Designing an antibody Fv against acyl carrier protein

The most distinctive residue of the site was a serine at the start of a helix, where acyl carrier proteins hold their phosphopantetheine arm. The target was an acyl carrier protein from Gammaproteobacteria.

Target: MERQQIFNEIKSAMVTLFEVPESAITHEARLFEDLELDSIDAIDLIVHVQKVIKKKVNPEDFKSVRTIGDIEEVIYRLVNNK

Starting Fv: VH: QVQLTESGPGLVAPSQSLSITCTVSGFSLTDNHIHWVRQPPGKGLEWLVVIASDGSAIYNSALKSRLSISKDNSKSQVFLKMNSLQTDDTAMYYCARLDKDEYWGQGTTLTVSS VL: DIELTQSPATLSVTPGDSVSLSCRASQSVGKYLHWYQQKSHESPRLLIKYASTLESGIPSRFSGSGSGTDFTLSINSVETEDFGMYFCQQRGSLELTFGGGTKLEIK

Modelled complex:
């Protein structure tokens, strides 16, 4: 998957799961401070991402994630085996 | 009606392993995350682990080497295992659903003593 | 992990007094700080979520304030049923943590 495709899937998930305005979703948007998600919401997002990429992810890989761009990078590496 | 109920062995010797079960009703484990929290006698609360709806888990880093969690969605049961028990693992053990509406079990006491 | 330090450890008060309980985080948790009450032999009970939002069914004498690292739970005119333990909990990281607790006891 390409980075833009991954970003678009994350954006779609944010709107669907959390009703976040699409305009608020940028690479620099911070999950907790800007998007008003807590750690429980972050778990829901990670679980949803697994369904989209059809690959089991380890939530431990997301412990250092702070922004949408951070999520995209983790997913990009997992999907492209990097 | 949402309910969570913990069950466990009560008394265990040091160095042994613990297995505690959380049985849930009124909701599906495929749609919800379950947390484990413990409380030593007269002390505060310590978060242990969450098992997500998909079966993946996030562990308290200090305890990760001794903890494992699993579930059986069809039986509505979550299983917590802890190895290499010490006396300071003596505590009340709770399972909980900590999303928008919070539900806690009544807890089950574990005593680690020779 | 994020450490939460509660103070004081114990408050001894007479019913009718107003009190404030402190919780300090070792790093910012934004607004993601919850307050729980726990009475003897009971499970924790959520009082305040997201620093200042009162949980449904909780009396309005309870209120919460703060953000970032410094948080306060206030109880206006303590009632006899309010005695017990109070814990803060953060949800600003994937590993949840609780404070050590404040015991509210009758003087």
């Amino acid at each position: 998957m390409e980075r833009q495709q991954i970003f678009n899937e994350i954006k779609s998930a944010m709107v669907t799961l959390f009703e976040v305005p699409e305009s608020a979703i940028t690479h620099e948007a911070r999950l907790f401070e800007d998007l008003e998600l807590d750690s429980i919401d972050a778990i829901d997002l990670i679980v949803h991402v697994q369904k989209v990429i059809k690959k089991k992810v380890n939530p431990e890989d997301f412990k250092s994630v702070r922004t949408i761009g951070d999520i995209e990078e983790v997913i990009y590496r997992l999907v492209n085996n990097k | 009606q949402v309910q969570l109920t913990e069950s466990g062995p009560g008394l265990v010797a040091p160095s042994q392993s613990l297995s505690i079960t959380c049985t849930v009703s009124g909701f599906s484990l495929t749609d919800n995350h379950i947390h484990w929290v413990r409380q030593p006698p007269g002390k505060g609360l310590e978060w242990l682990v969450v098992i997500a709806s998909d079966g993946s888990a996030i562990y308290n880093s200090a305890l990760k080497s001794r903890l494992s969690i699993s579930k059986d969605n069809s039986k509505s049961q979550v299983f917590l295992k802890m190895n290499s028990l010490q006396t300071d693992d003596t505590a009340m053990y709770y399972c909980a659903r900590l999303d928008k509406d919070e539900y806690w079990g009544q807890g089950t006491t574990l005593t680690v003593s020779s | 992990d994020i450490e939460l330090t509660q103070s004081p450890a114990t408050l001894s008060v007479t019913p009718g007094d107003s009190v404030s309980l402190s919780c300090r985080a070792s790093q910012s948790v934004g607004k993601y700080l919850h307050w729980y009450q726990q009475k003897s032999h009971e499970s924790p009970r959520l009082l305040i979520k997201y620093a200042s939002t009162l949980e449904s069914g909780i009396p309005s004498r309870f209120s919460g304030s703060g953000s970032g690292t410094d948080f306060t739970l206030s109880i206006n005119s303590v009632e006899t049923e309010d005695f017990g333990m109070y814990f803060c909990q953060q949800r600003g990281s994937l590993e949840l943590t609780f404070g050590g607790g404040t015991k509210l006891e009758i003087k």

No binder here was made or tested, and all structures and binding effects were predicted. HC and LC mark the binder's heavy and light chains, each numbered sequentially. The parent sequence was the best design at each step.

1. The first mutant combined HC S56T with LC R91N, G92R and L94I. S56 had touched target P59, R91 had bonded backbone to backbone with target S39, G92 had grazed target F32 and R66, and L94 had rested on target S39, F62 and K63. Predicted binding was improved, and this became the parent sequence. T56 hydrogen-bonded to target Q50, R92 lay on F32, and I94 covered S39 and target I43. N91 held S39 and added a hydrogen bond to target D38, plausibly suiting a short amide, though no mutation was isolated.

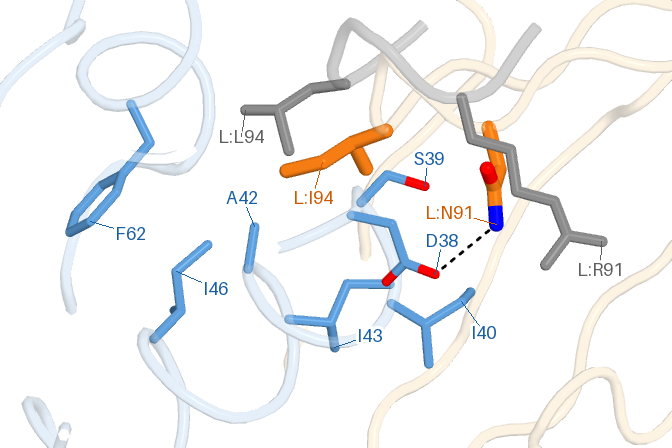
LC L94I and R91N near target D38, S39 and I43, with old side chains gray, new ones orange and target residues blue. Throughout, dashed lines are the polar contacts of just the one model drawn; the description keeps to bonds found in a majority of the models.

2. Next came LC Y32L, R92G and I94Y. Y32 had lain along target F32, L37 and D38, hydrogen-bonding to the F32 and L37 backbone; R92 had touched F32, and I94 target S39 and I43. The predicted effect was weaker binding, so the parent sequence stayed. Y94 reached widely, including to target F62 and V65, but L32 only packed. Losing the tyrosine hydroxyl at LC 32 may have outweighed the gains.

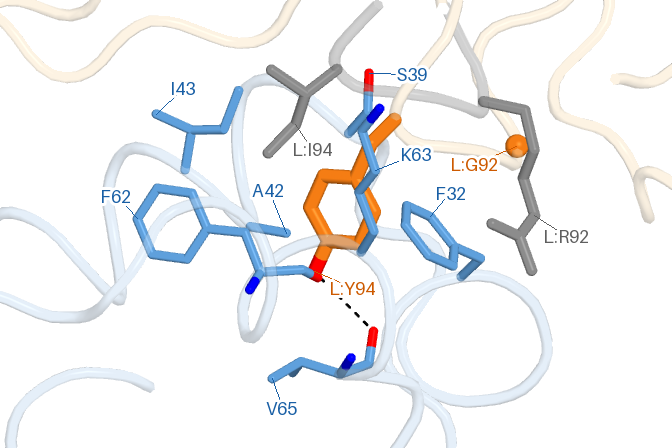
LC I94Y and R92G near target F32, F62 and V65.

3. HC I58R was paired with LC I94L and L96F. I58 had touched target P59, I94 had covered target S39 and I43, and L96 had grazed S39. Predicted affinity was far lower than the parent sequence's. L94 kept its partners and F96 reached target I40, but R58 hardly met the target. A long, charged side chain probably suited the nonpolar patch at P59 poorly.

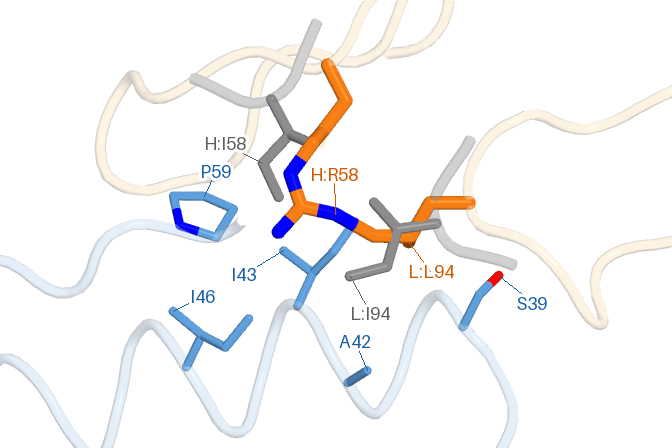
LC I94L and HC I58R near target S39, I43 and P59.

4. This mutant carried HC D54Y and T56R with LC K31R and L96Y. D54 and T56 had hydrogen-bonded to target Q50, D54 also touching target V47; K31 had paired with target E36, and L96 had brushed target S39. Modelled binding was severely impaired, and the mutant was dropped. No reliable pose emerged, leaving the cause open, although every replacement was bulkier and crowding was possible.

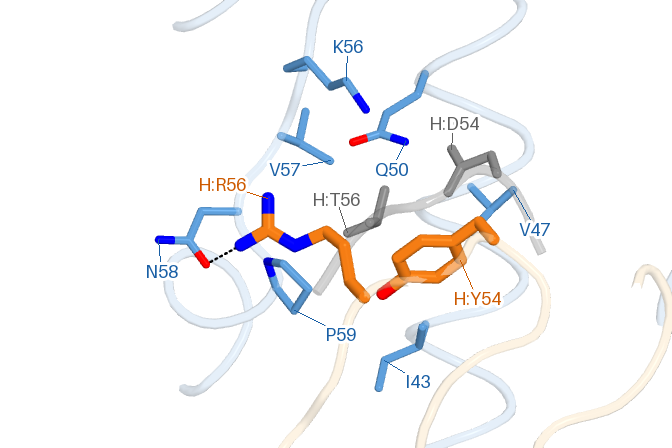
HC D54Y and T56R near target V47, Q50 and K56.

5. LC Y50K, N91S, E95D and L96F followed. Y50 and N91 had hydrogen-bonded to target D38, N91 and L96 had met target S39, and E95 had formed a salt bridge with target K63. Binding was expected to be neither stronger nor weaker, and the parent sequence stayed. S91 kept the D38 bond, D95 kept the bridge, and F96 packed on S39 and target I40. K50 left D38, a loss that was either small or offset.

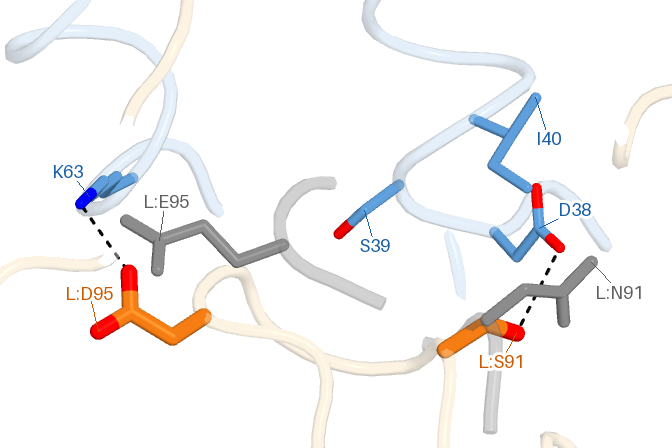
LC N91S and E95D near target D38, S39 and K63.

6. HC I58K and L98Q were joined by LC Y32V. I58 had touched target P59, L98 had grazed target I40, and Y32 had bonded to the target's F32–D38 loop. Computed affinity fell far below that of the parent sequence, which remained. The complex could not be placed reliably. As in mutants 2 and 3, the loss of Y32 and a charge at HC 58 were suspects.

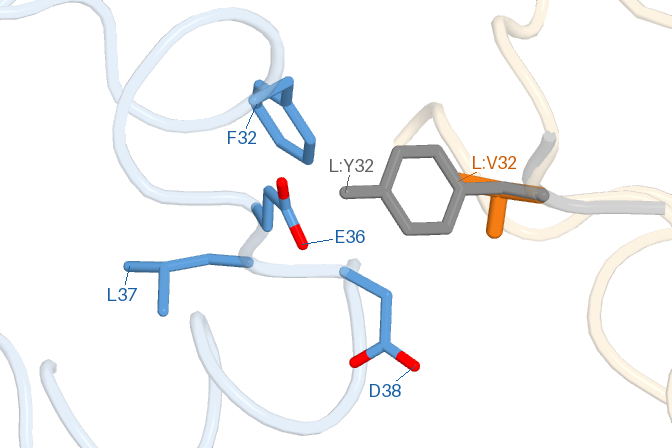
LC Y32V, laid onto the parent sequence's pose, near target F32, L37 and D38.

7. Valine was tried at several sites: HC H33V, LC Y32V and LC E95V. H33 had packed on target I43 and hydrogen-bonded to target D44, Y32 had held the loop backbone, and E95 had paired with target K63. Predicted binding was greatly impaired, and nothing was kept. The pose shifted, V33 and V32 only packed, and V95 had no lasting contact. Valine offers no polar group, so the binder had probably lost anchors that set its orientation.

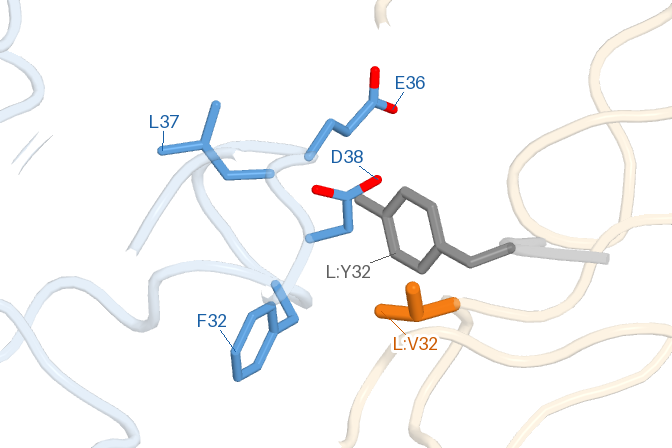
LC Y32V near target F32, E36, L37 and D38.

8. HC T56V accompanied LC Y50L, N91D and S93T. T56 had hydrogen-bonded to target Q50, Y50 and N91 to target D38, and the S93 backbone to target S39. The modelled effect was much weaker binding, leaving the parent sequence unchanged. There was no dependable pose to inspect, but D91 would have set a negative charge against D38 while L50 removed another of that residue's partners.

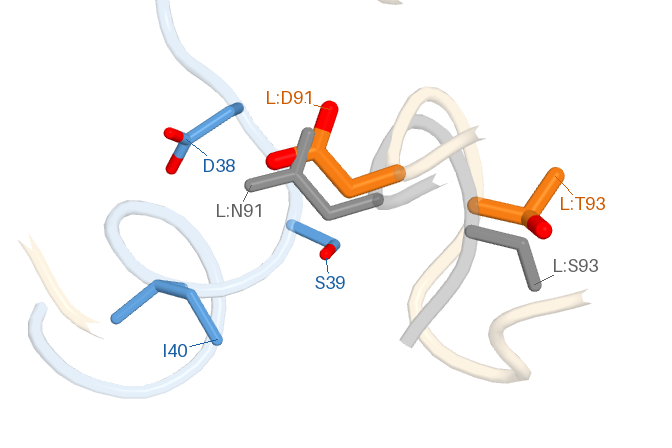
LC N91D and S93T near target D38, S39 and I40.

9. The mutations here were HC H35F and A52V. H35 had only skimmed target I40, and A52 target I43 and V47. Predicted affinity was higher, and this became the parent sequence. F35 packed on I40 and V52 on I43, while HC T56 traded its bond to target Q50 for packing on target P59 and F62. Together, the larger nonpolar side chains apparently filled space over the helix's exposed isoleucines.

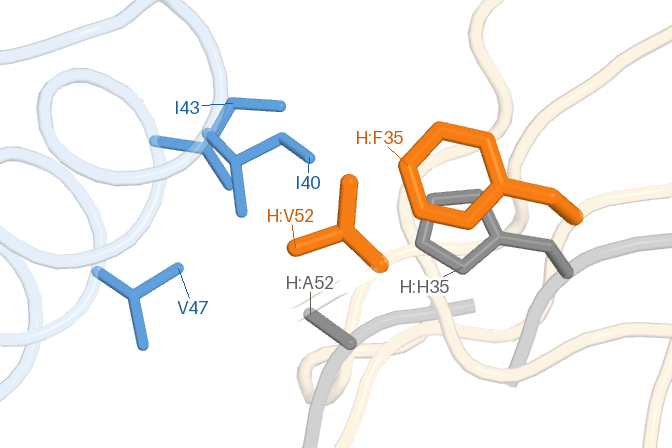
HC A52V and H35F near target I40, I43 and V47.

10. HC V52I and A57T came with LC N91S. V52 had rested on target I43, A57 had grazed target P59, and N91 had bonded to target D38 and S39. Modelled binding was sharply impaired, so the parent sequence stood. S91 preserved its bonds, I52 reached target F62 as HC T56 lost it, and HC D99 came near the like-charged target D44. These modest changes did not clearly explain so large a fall.

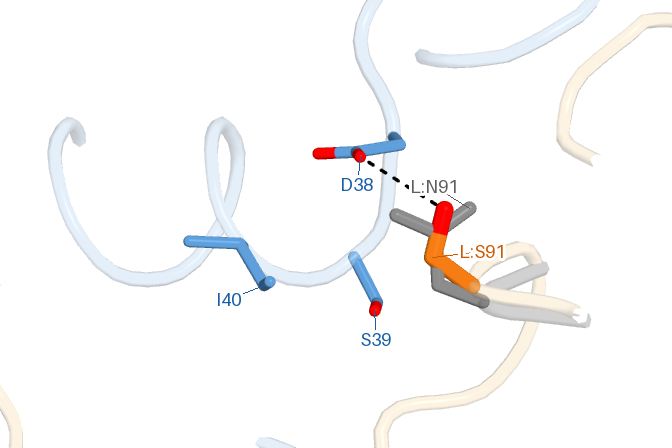
LC N91S near target D38, S39 and I40.

11. HC D54Q was combined with LC Y50N and N91Y. D54 had hydrogen-bonded to target Q50 and, through backbone, target K56; Y50 and N91 had both bonded to target D38. The predicted effect was far weaker binding, and the mutant was set aside. Q54 kept Q50 but lost K56, N50 lost contact, and Y91 packed on D38 without bonding to it. Leaving that carboxylate without either donor was probably costly.

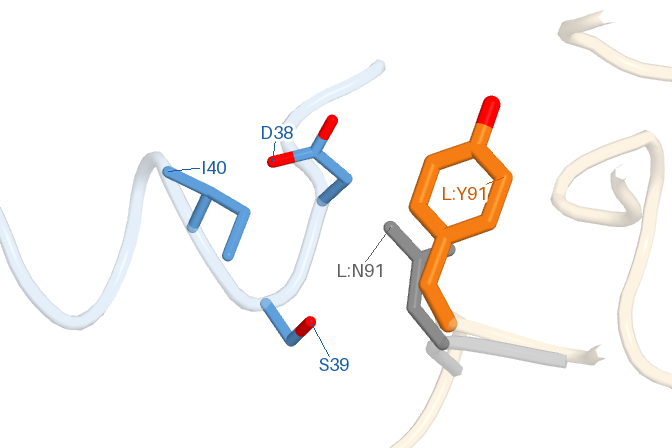
LC N91Y near target D38, S39 and I40.

12. This mutant held HC D54S with LC Y50I and I94Y. D54 had bonded to target Q50 and K56, Y50 to target D38, and I94 had covered target S39, I43 and K63. Expected affinity was much lower than that of the parent sequence, which was retained. Y94 found the same partners, but S54 merely touched target V47 and I50 made no stable contact. The missing hydrogen bonds offered one explanation; HC T56 and I58 also left target F62.

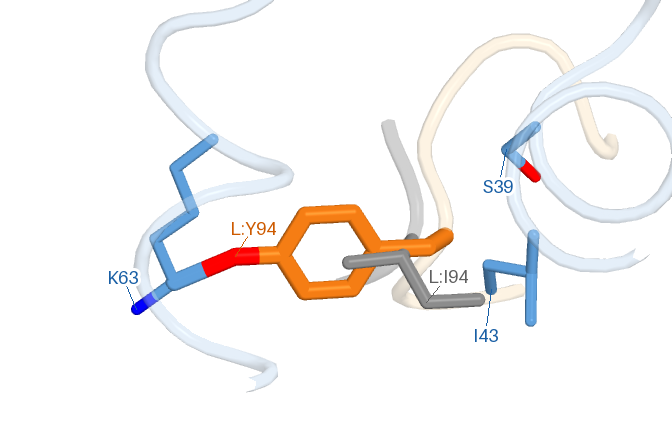
LC I94Y near target S39, I43 and K63.

13. HC D31E and I58L were tried with LC G30I. Neither D31 nor G30 had steadily met the target, while I58 had packed on target F62 and K63. Predicted binding was improved, making this the parent sequence. L58 extended its reach to target I43 and P59, I30 settled on target F32 and E33, and E31 stayed clear. Added nonpolar packing from L58, I30 or both was the likely cause.

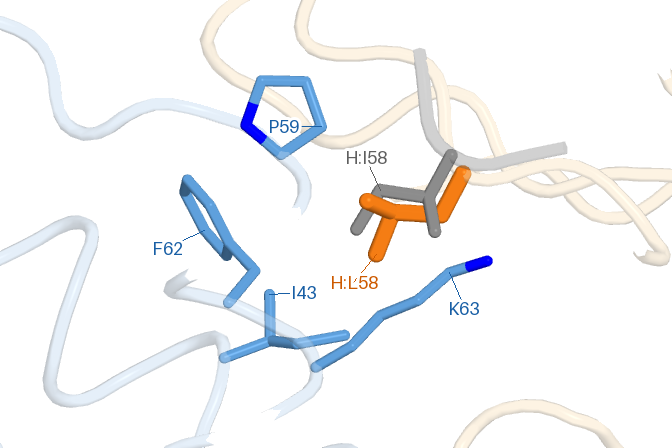
HC I58L near target I43, P59, F62 and K63.

14. HC A57P, L58Q and L98N went with LC Y32I. A57 had grazed target P59 and L98 target I40; L58 had spanned the patch around target F62, and Y32 had bonded to the loop backbone. The computed effect was much weaker binding, and none of the mutations was kept. Q58 hardly touched the patch, I32 made no hydrogen bonds, and LC K31 lost target E36. The mismatch seemed to run both ways: polar where packing was needed, nonpolar where a hydroxyl had served.

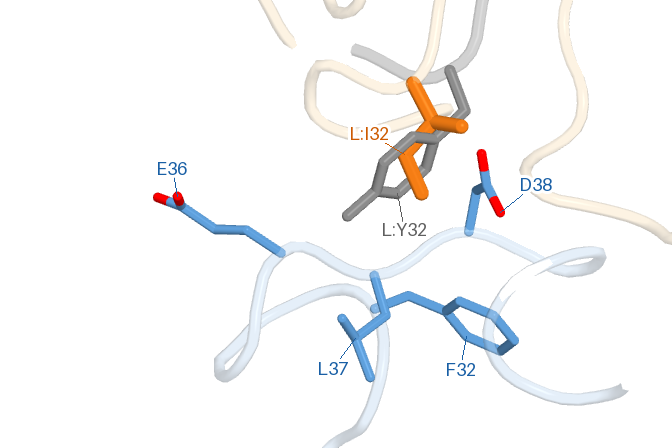
LC Y32I near target F32, E36, L37 and D38.

15. HC D54N and D99E were combined with LC Y50S and S93L. D54 had bonded to target Q50 and K56, Y50 to target D38, and the S93 backbone to target S39; D99 had skimmed target I40. Computed affinity was far lower, and the parent sequence stayed. The bonds to Q50, D38 and S39 from these positions disappeared, and E99 approached target D44. Lost bonds and charge repulsion probably both contributed.

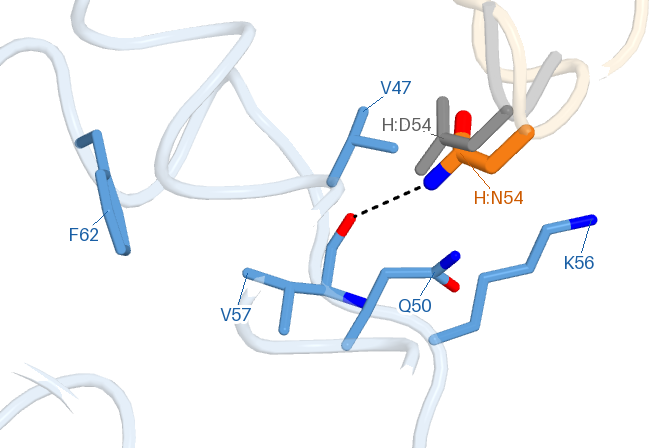
HC D54N near target V47, Q50 and K56.

The best design was mutant 13, which included the mutations of mutants 1 and 9. Its modelled interface was confident and its predicted binding far better than at the start.

Final Fv: VH: QVQLTESGPGLVAPSQSLSITCTVSGFSLTENHIFWVRQPPGKGLEWLVVIVSDGTALYNSALKSRLSISKDNSKSQVFLKMNSLQTDDTAMYYCARLDKDEYWGQGTTLTVSS VL: DIELTQSPATLSVTPGDSVSLSCRASQSVIKYLHWYQQKSHESPRLLIKYASTLESGIPSRFSGSGSGTDFTLSINSVETEDFGMYFCQQNRSIELTFGGGTKLEIK

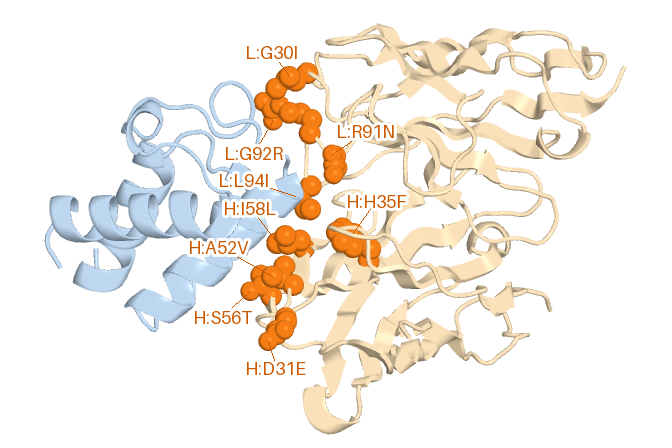
The whole final complex, with the target pale blue, the binder pale orange and side chains that differ from the start as orange spheres.

The predictions favored nonpolar packing on target I40, I43, P59 and F62, supplied by HC F35, V52, T56 and L58 and LC I94, with LC I30 and R92 against target F32. Around this they favored precise polar partners: LC Y32 for the loop backbone, a small hydrogen-bond donor at LC 91 for target D38, HC H33 for target D44, and HC D54 for target Q50. Opposite charges suited LC 31 (positive, facing target E36) and LC 95 (negative, facing target K63). LC Y50 also served D38, although one mutant tolerated lysine there.

They disfavored charged or amide side chains at HC 58, aliphatic replacements for LC Y32, replacement of HC D54, and acids brought close to target D38 or D44. Since mutations always came in groups, each of these preferences remained an inference.